# Designing an antibody Fv against the archaeal DNA-binding protein AMDU3_IPLC00004G0212

The target, DNA-binding protein AMDU3_IPLC00004G0212 (possibly one domain of it): MTDDRELEEIKRKRLADLQNQAAANQAMQDREEIQRKAAEKERQDIVKRFVTPEAYERLTNVKLVRPELVENVENQIIMLAQSGRLNRLITDAEVKSLLARLSEKRETKIERR

The starting Fv, with VH and VL each numbered sequentially: VH: EVQLEESGPELVRPGTSVKISCKASGYTFTDYDIGWVKQRPGHGFEWIGDIDPEDGGTTNNEKFRGKAILTADTSSSTAYMQLSSLTSEDSAVYFCARIDHSDQSLDYWGQGTSVTVSS VL: DIVLTQAAFSNPVTLGASASISCRSSKSSVDLFGDPLLYWYLQKPGQSPQLLIYQGSKRASGAPDRFSGSGSGTDFTLRISRVEAEDVGVYYCAQSDDSPYTFGGGTKLEIK

Backbone model:
Amino acid sequence: MTDDRELEEIKRKRLADLQNQAAANQAMQDREEIQRKAAEKERQDIVKRFVTPEAYERLTNVKLVRPELVENVENQIIMLAQSGRLNRLITDAEVKSLLARLSEKRETKIERR
Amino acid sequence: EVQLEESGPELVRPGTSVKISCKASGYTFTDYDIGWVKQRPGHGFEWIGDIDPEDGGTTNNEKFRGKAILTADTSSSTAYMQLSSLTSEDSAVYFCARIDHSDQSLDYWGQGTSVTVSS
Amino acid sequence: DIVLTQAAFSNPVTLGASASISCRSSKSSVDLFGDPLLYWYLQKPGQSPQLLIYQGSKRASGAPDRFSGSGSGTDFTLRISRVEAEDVGVYYCAQSDDSPYTFGGGTKLEIK
């Protein structure tokens, strides 16, 4: 009787500890997701301020397929903005140029005939 | 070999329309833009506009607003330019050219399409 | 619109000599990396144009190495070393700033 009751209390306490740990892990994951979304929104707000609407739409569409390439292009745009060299919006043609140049740098070169 | 083959010469009446084709071969059609350029004696070259075959987006010279409409058909690797409401001022040689996205150069040109507008 | 100014004729040259063709732009045009948005094209008699030089100084694929481009800002020069008979034609500078492409009036290469 006493051994059985002590064993059930130990099991009950272990279950409670595992449940508390799972809840803490979930809360941490939720907070990290909120922070990631806020940081991405801030990056997008900065990029959007320095490109034309057509250029921004292109970046959004390419991000669906090539997210790391678009991140590199966005870093270049932010760098140009911080250097003070931008006194106008980056055009769609200029975004195409950035995508083309950074894509060649990152992929195995395929010779066109 | 990269090639741009334009449609043949056109003799047309004033007030009509003409559609010029530019068939691309030797490269991936959607990787490059296609530009259109007008050449007349005494007027040099005038840029008309360009089209991105991937999404159909165009950039147009304001001087040619309402005159030229650019389209592309990816299934046939062909770009088109339609000229409307033709006048004698539209008599020219029209070139298509491939645009490199990275440097904006016109790196390959079609052979040119002669359009003559006569009454 | 950006205006590109060229003389209608080059200084006459003999075969094998060097020729220079100048282009002056109404505005300095550079891309996001500082490279000139300036090009040189050759139109030989009865032919379509061909790209010789892009970014002011870089030779296009297929352009003979005796063609070179130089200059910066608003002043650009195409140099042809050892001029050959096949170099006869009209040389155009062009630019592609964030406005429409514009072309110079062309310079006809004259051989004595």

All structures here are modeled, and every effect on binding is an estimate that no experiment has tested.

## CDR-H2, CDR-H3 and the light-chain loops

What happens when VH H101P is paired with VL D35N? Computed binding goes down sharply, and the starting design remains the current lead. VH His101 rests against target Lys96, and VL Asp35 forms a salt bridge with target Arg101. Proline restricts the backbone and asparagine removes a charge, so either could be responsible, but the variant has no reliable pose to inspect.

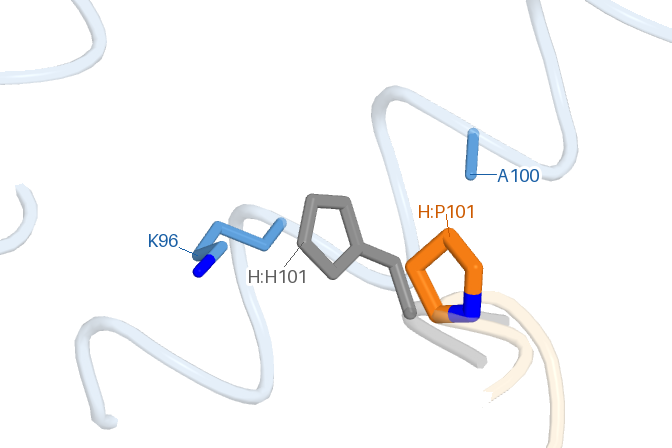
VH H101P beside target Lys96 and Ala100, with the old side chain in gray, the new one in orange and target residues in blue. In every panel, a dashed line is a polar contact in that particular model; a bond that most other predictions lack is treated as absent in the text.

How do two alanines, VH E54A and S102A, fare? The variant ranks higher and becomes the current lead. VH position 54 has no lasting target contact before or after. VH Ala102 keeps the serine's hydrogen bonds to target Ser97 and Arg101, which run through the backbone and need no hydroxyl at this position. The pose shifts, but the contacts do not explain the gain or single out either mutation.

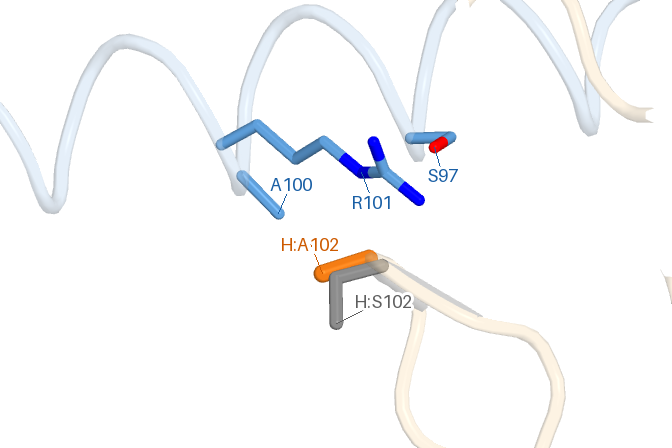
VH S102A with target Ser97, Ala100 and Arg101.

What does the neutral amide of VH D52Q do? Predicted binding is greatly reduced, so the aspartate stays. VH Asp52 forms salt bridges with target Arg58 and Lys96, whereas the glutamine variant cannot be placed with confidence. An amide can hydrogen-bond but cannot balance positive charge, which this site probably requires.

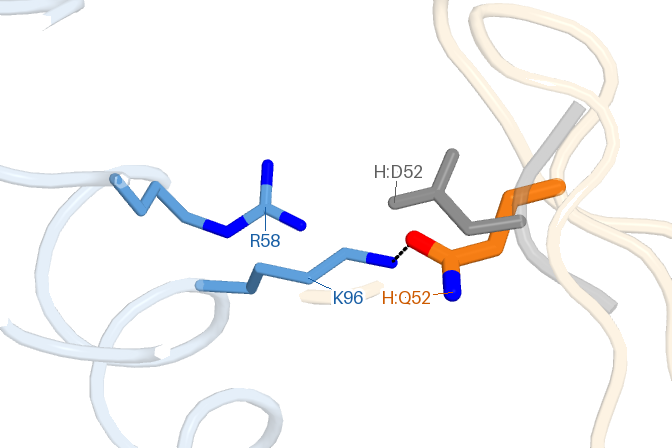
VH D52Q with target Arg58 and Lys96.

What if valine enters both chains, as VH A102V and VL L32V? The pair ranks far lower and is dropped. VH Val102 keeps the backbone hydrogen bonds and adds packing against target Ala100 and Arg101. However, VL Leu32 lies against target Leu80, Ile90, Glu94 and Leu98, and in the shifted pose the shorter valine reaches only Glu94. Losing that hydrophobic patch is the likelier cause, although neither mutation is tested alone.

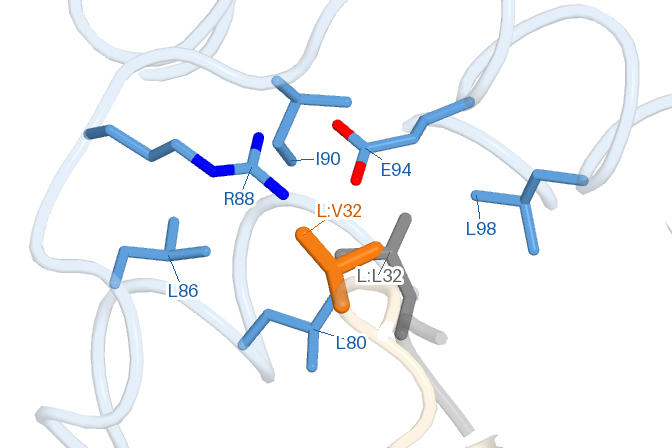
VL L32V among target residues including Leu80, Ile90, Glu94 and Leu98.

Does the extra methyl group of VL S99T matter? Predicted binding is essentially unchanged, and the current lead keeps its serine. Neither side chain at this CDR-L3 position makes steady contact with the target, which fits the result.

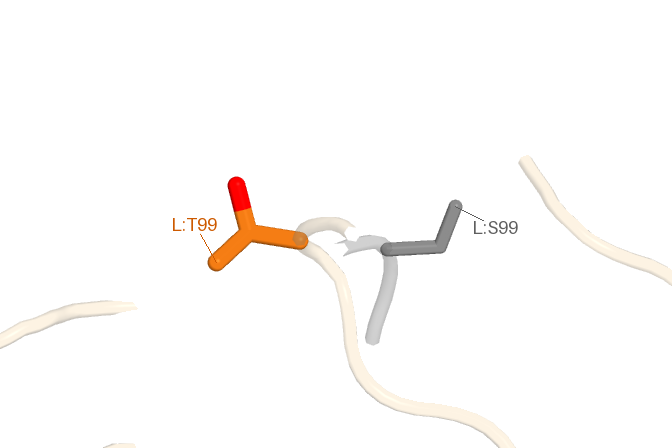
VL S99T, with no target residue near enough to draw.

## CDR-H3 and CDR-L1 along the target's helices

How does the larger ring of VH H101W affect the complex? It is predicted to destabilize it severely and is not kept. Histidine packs against target Lys96, while tryptophan leaves the model without a dependable pose. Its double ring may be too bulky for the space.

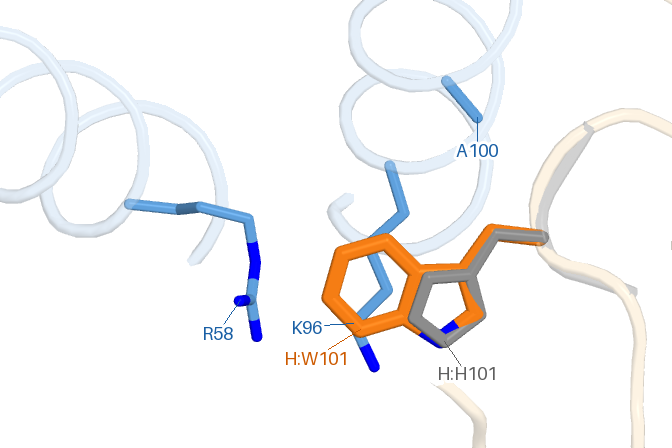
VH H101W with target Arg58, Lys96 and Ala100.

And what about tyrosine, in VH H101Y? Computed binding again falls steeply, so histidine stays. VH Tyr101 still packs against target Lys96, so the contacts do not account for the loss. Taken with the proline and tryptophan variants, this suggests that histidine's compact, polar ring matters in ways that simply touching the lysine cannot replace.

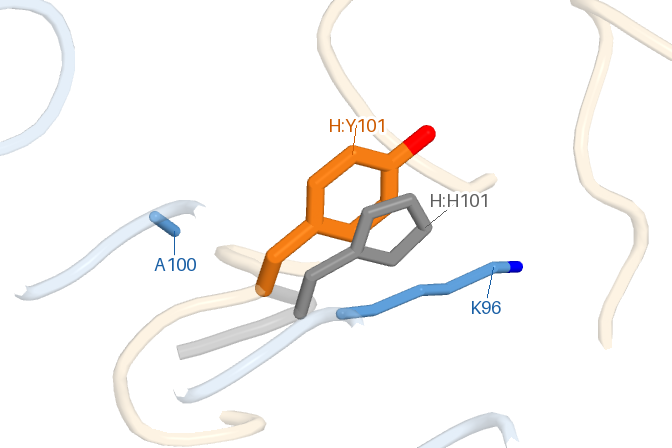
VH H101Y with target Lys96 and Ala100.

What follows from placing a polar side chain in CDR-L1 with VL L32Q? The mutation is expected to hurt badly and is set aside. No trustworthy pose emerges. Leucine covers target Leu80, Ile90 and Leu98, and an amide there would probably give up water without finding hydrogen-bond partners among those side chains.

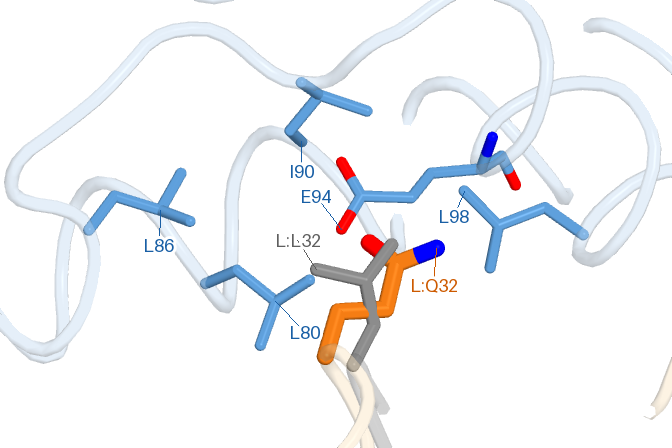
VL L32Q laid onto the earlier design's pose, with target Leu80, Leu86, Ile90, Glu94 and Leu98.

How does the longer, charged side chain of VH Q104R perform? Predicted binding is improved, making this variant the current lead. Glutamine only grazes target Ala93, whereas arginine packs against it. No salt bridge appears, so the benefit may come from reach more than from charge.

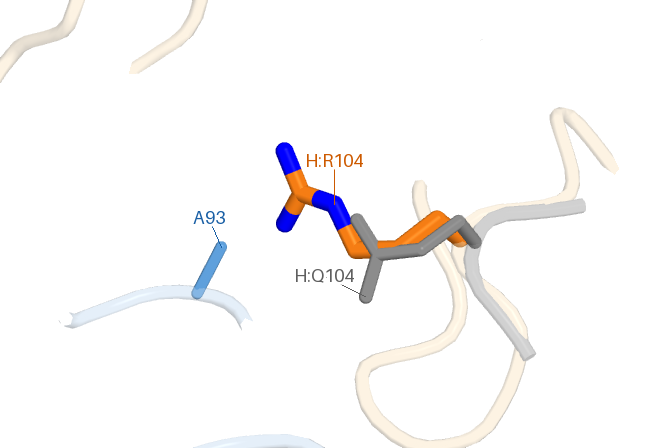
VH Q104R with target Ala93.

## Charged and hydrophobic surfaces across both chains

What comes of combining VH D52E, D100K and A102G? Computed binding goes down, and none of them is carried forward. VH Glu52 retains the salt bridges to target Arg58 and Lys96 but sits near the like charge of target Asp92. VH position 100 has no stable contact either way, and VH Gly102 keeps a backbone hydrogen bond to target Ser97 while making one to Arg101.

Elsewhere, VH Asp55 loses its salt bridge to target Arg58, and VH Arg104 leaves target Ala93. Repulsion, these losses or a more flexible loop could each contribute.

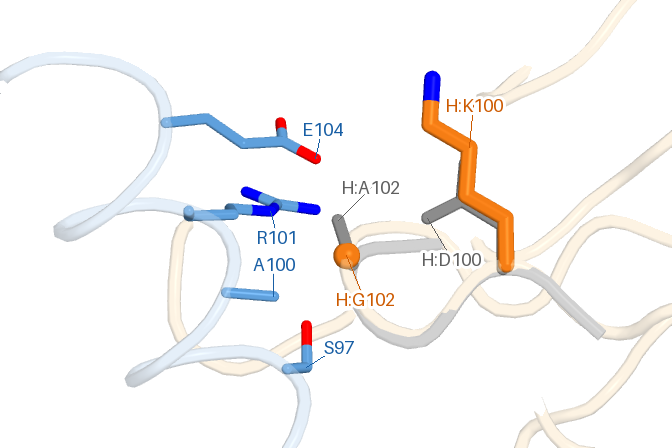
VH A102G and D100K with target Ser97, Ala100, Arg101 and Glu104.

What if VL L32F and F33V move the aromatic ring one position along? The variant ranks much lower, leaving the current lead in place. In a shifted pose, VL Phe32 touches the same target residues as leucine. VL Val33, though, only brushes target Gln76 and Arg101, where phenylalanine packs against Leu98 and Arg101. That lost packing is a plausible cause, but a poor fit of the new ring cannot be excluded.

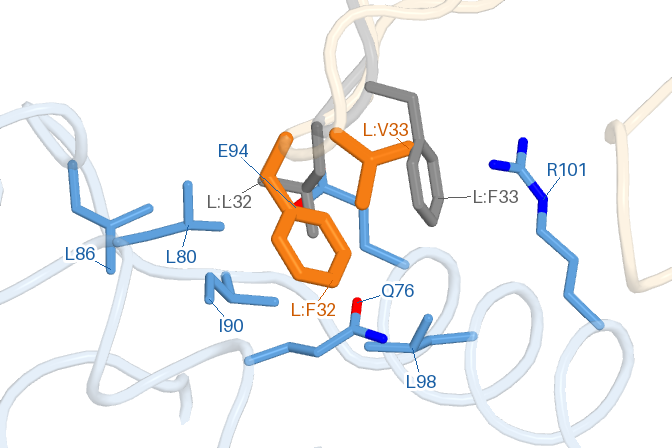
VL L32F and F33V with target residues including Gln76, Leu80, Ile90, Leu98 and Arg101.

How does VH G57K fare together with VL S99T and P100L? The combination is predicted to stabilize the complex, and all three join the current lead. Where glycine has no steady contact, VH Lys57 forms salt bridges with target Glu54 and Asp92. Neither VL position engages the target consistently, before or after.

The pose shifts, costing VH Arg104 its packing on target Ala93 and VL Asp35 its bridge to target Arg101. The new charge pairs may outweigh these losses, though replacing the proline could also help by reshaping CDR-L3.

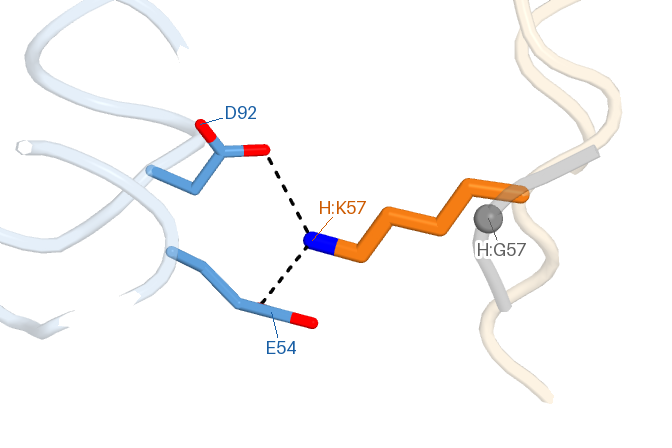
VH G57K with target Glu54 and Asp92.

What happens when VH D33S and D103T remove two negative charges? Computed binding stays about level, and the current lead is retained. The salt bridge from VH Asp33 to target Lys96 dwindles to a glancing contact, and VH position 103 loses its faint touch on target Arg106. The pose also shifts. This bridge seems dispensable here, unless the other changes offset its loss.

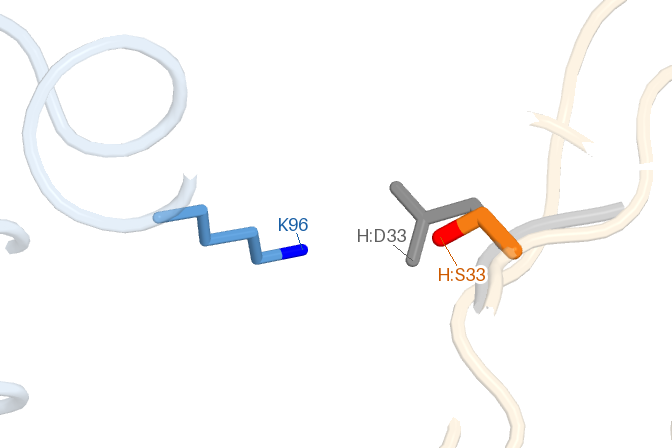
VH D33S with target Lys96.

What is the effect of VH Y32H with VL D31R and L32N? Predicted binding is heavily reduced, and the variant is discarded. In the current lead, VH Tyr32 has no persistent contact, VL Asp31 pairs with target Arg101, and VL Leu32 covers the hydrophobic patch. The variant yields no convincing pose. Charge reversal and a polar residue facing the patch are both reasonable suspects, but the effects cannot be separated.

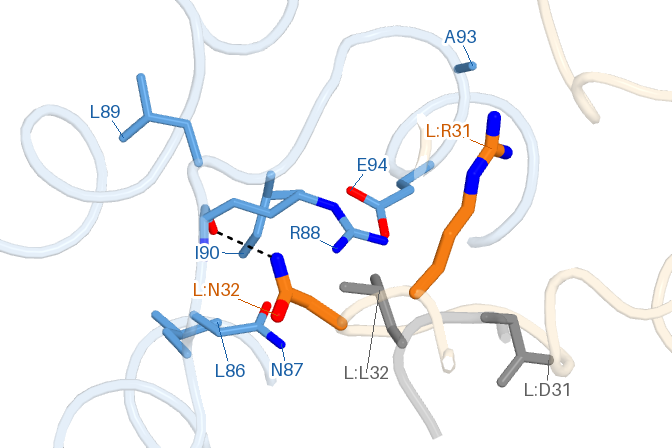
VL L32N and D31R with target residues including Leu86, Arg88, Ile90 and Glu94.

## The whole interface

The best design carries VH E54A, G57K, S102A and Q104R, plus VL S99T and P100L. It ranks far higher than the start, and its predicted interface is moderately confident.

Its sequence: VH: EVQLEESGPELVRPGTSVKISCKASGYTFTDYDIGWVKQRPGHGFEWIGDIDPADGKTTNNEKFRGKAILTADTSSSTAYMQLSSLTSEDSAVYFCARIDHADRSLDYWGQGTSVTVSS VL: DIVLTQAAFSNPVTLGASASISCRSSKSSVDLFGDPLLYWYLQKPGQSPQLLIYQGSKRASGAPDRFSGSGSGTDFTLRISRVEAEDVGVYYCAQSDDTLYTFGGGTKLEIK

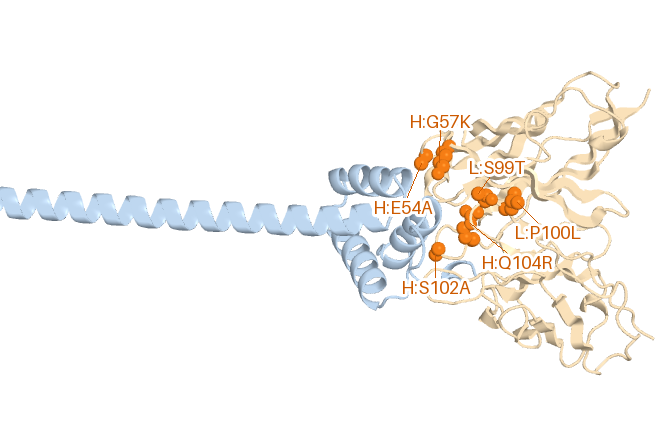
The whole final complex, with the target in pale blue, the binder in pale orange and side chains that differ from the start as orange spheres.

The predictions favor a hydrophobic anchor supported by matched charges. VL Leu32 and Phe33 provide the anchor, together covering target Leu80, Ile90 and Leu98, while VL Asp31 pairs with target Arg101. In CDR-H2, they favor short acidic side chains at VH 52 and 55, facing the basic patch of target Arg58 and Lys96, and probably lysine at VH 57, facing target Glu54 and Asp92. VH Asp33 also reaches target Lys96 but appears less important.

In CDR-H3, the models prefer histidine at VH 101 and accommodate alanine at VH 102, whose hydrogen bonds use the backbone. Arginine at VH 104 is expected to help, although its packing does not persist in the final pose.

The predictions argue against neutralizing VH Asp52, putting larger rings at VH 101 or making VL 32 polar. Less directly, since the evidence comes from combined mutations, they disfavor shrinking VL Leu32 or Phe33, lengthening VH Asp52 and reversing the charge of VL Asp31.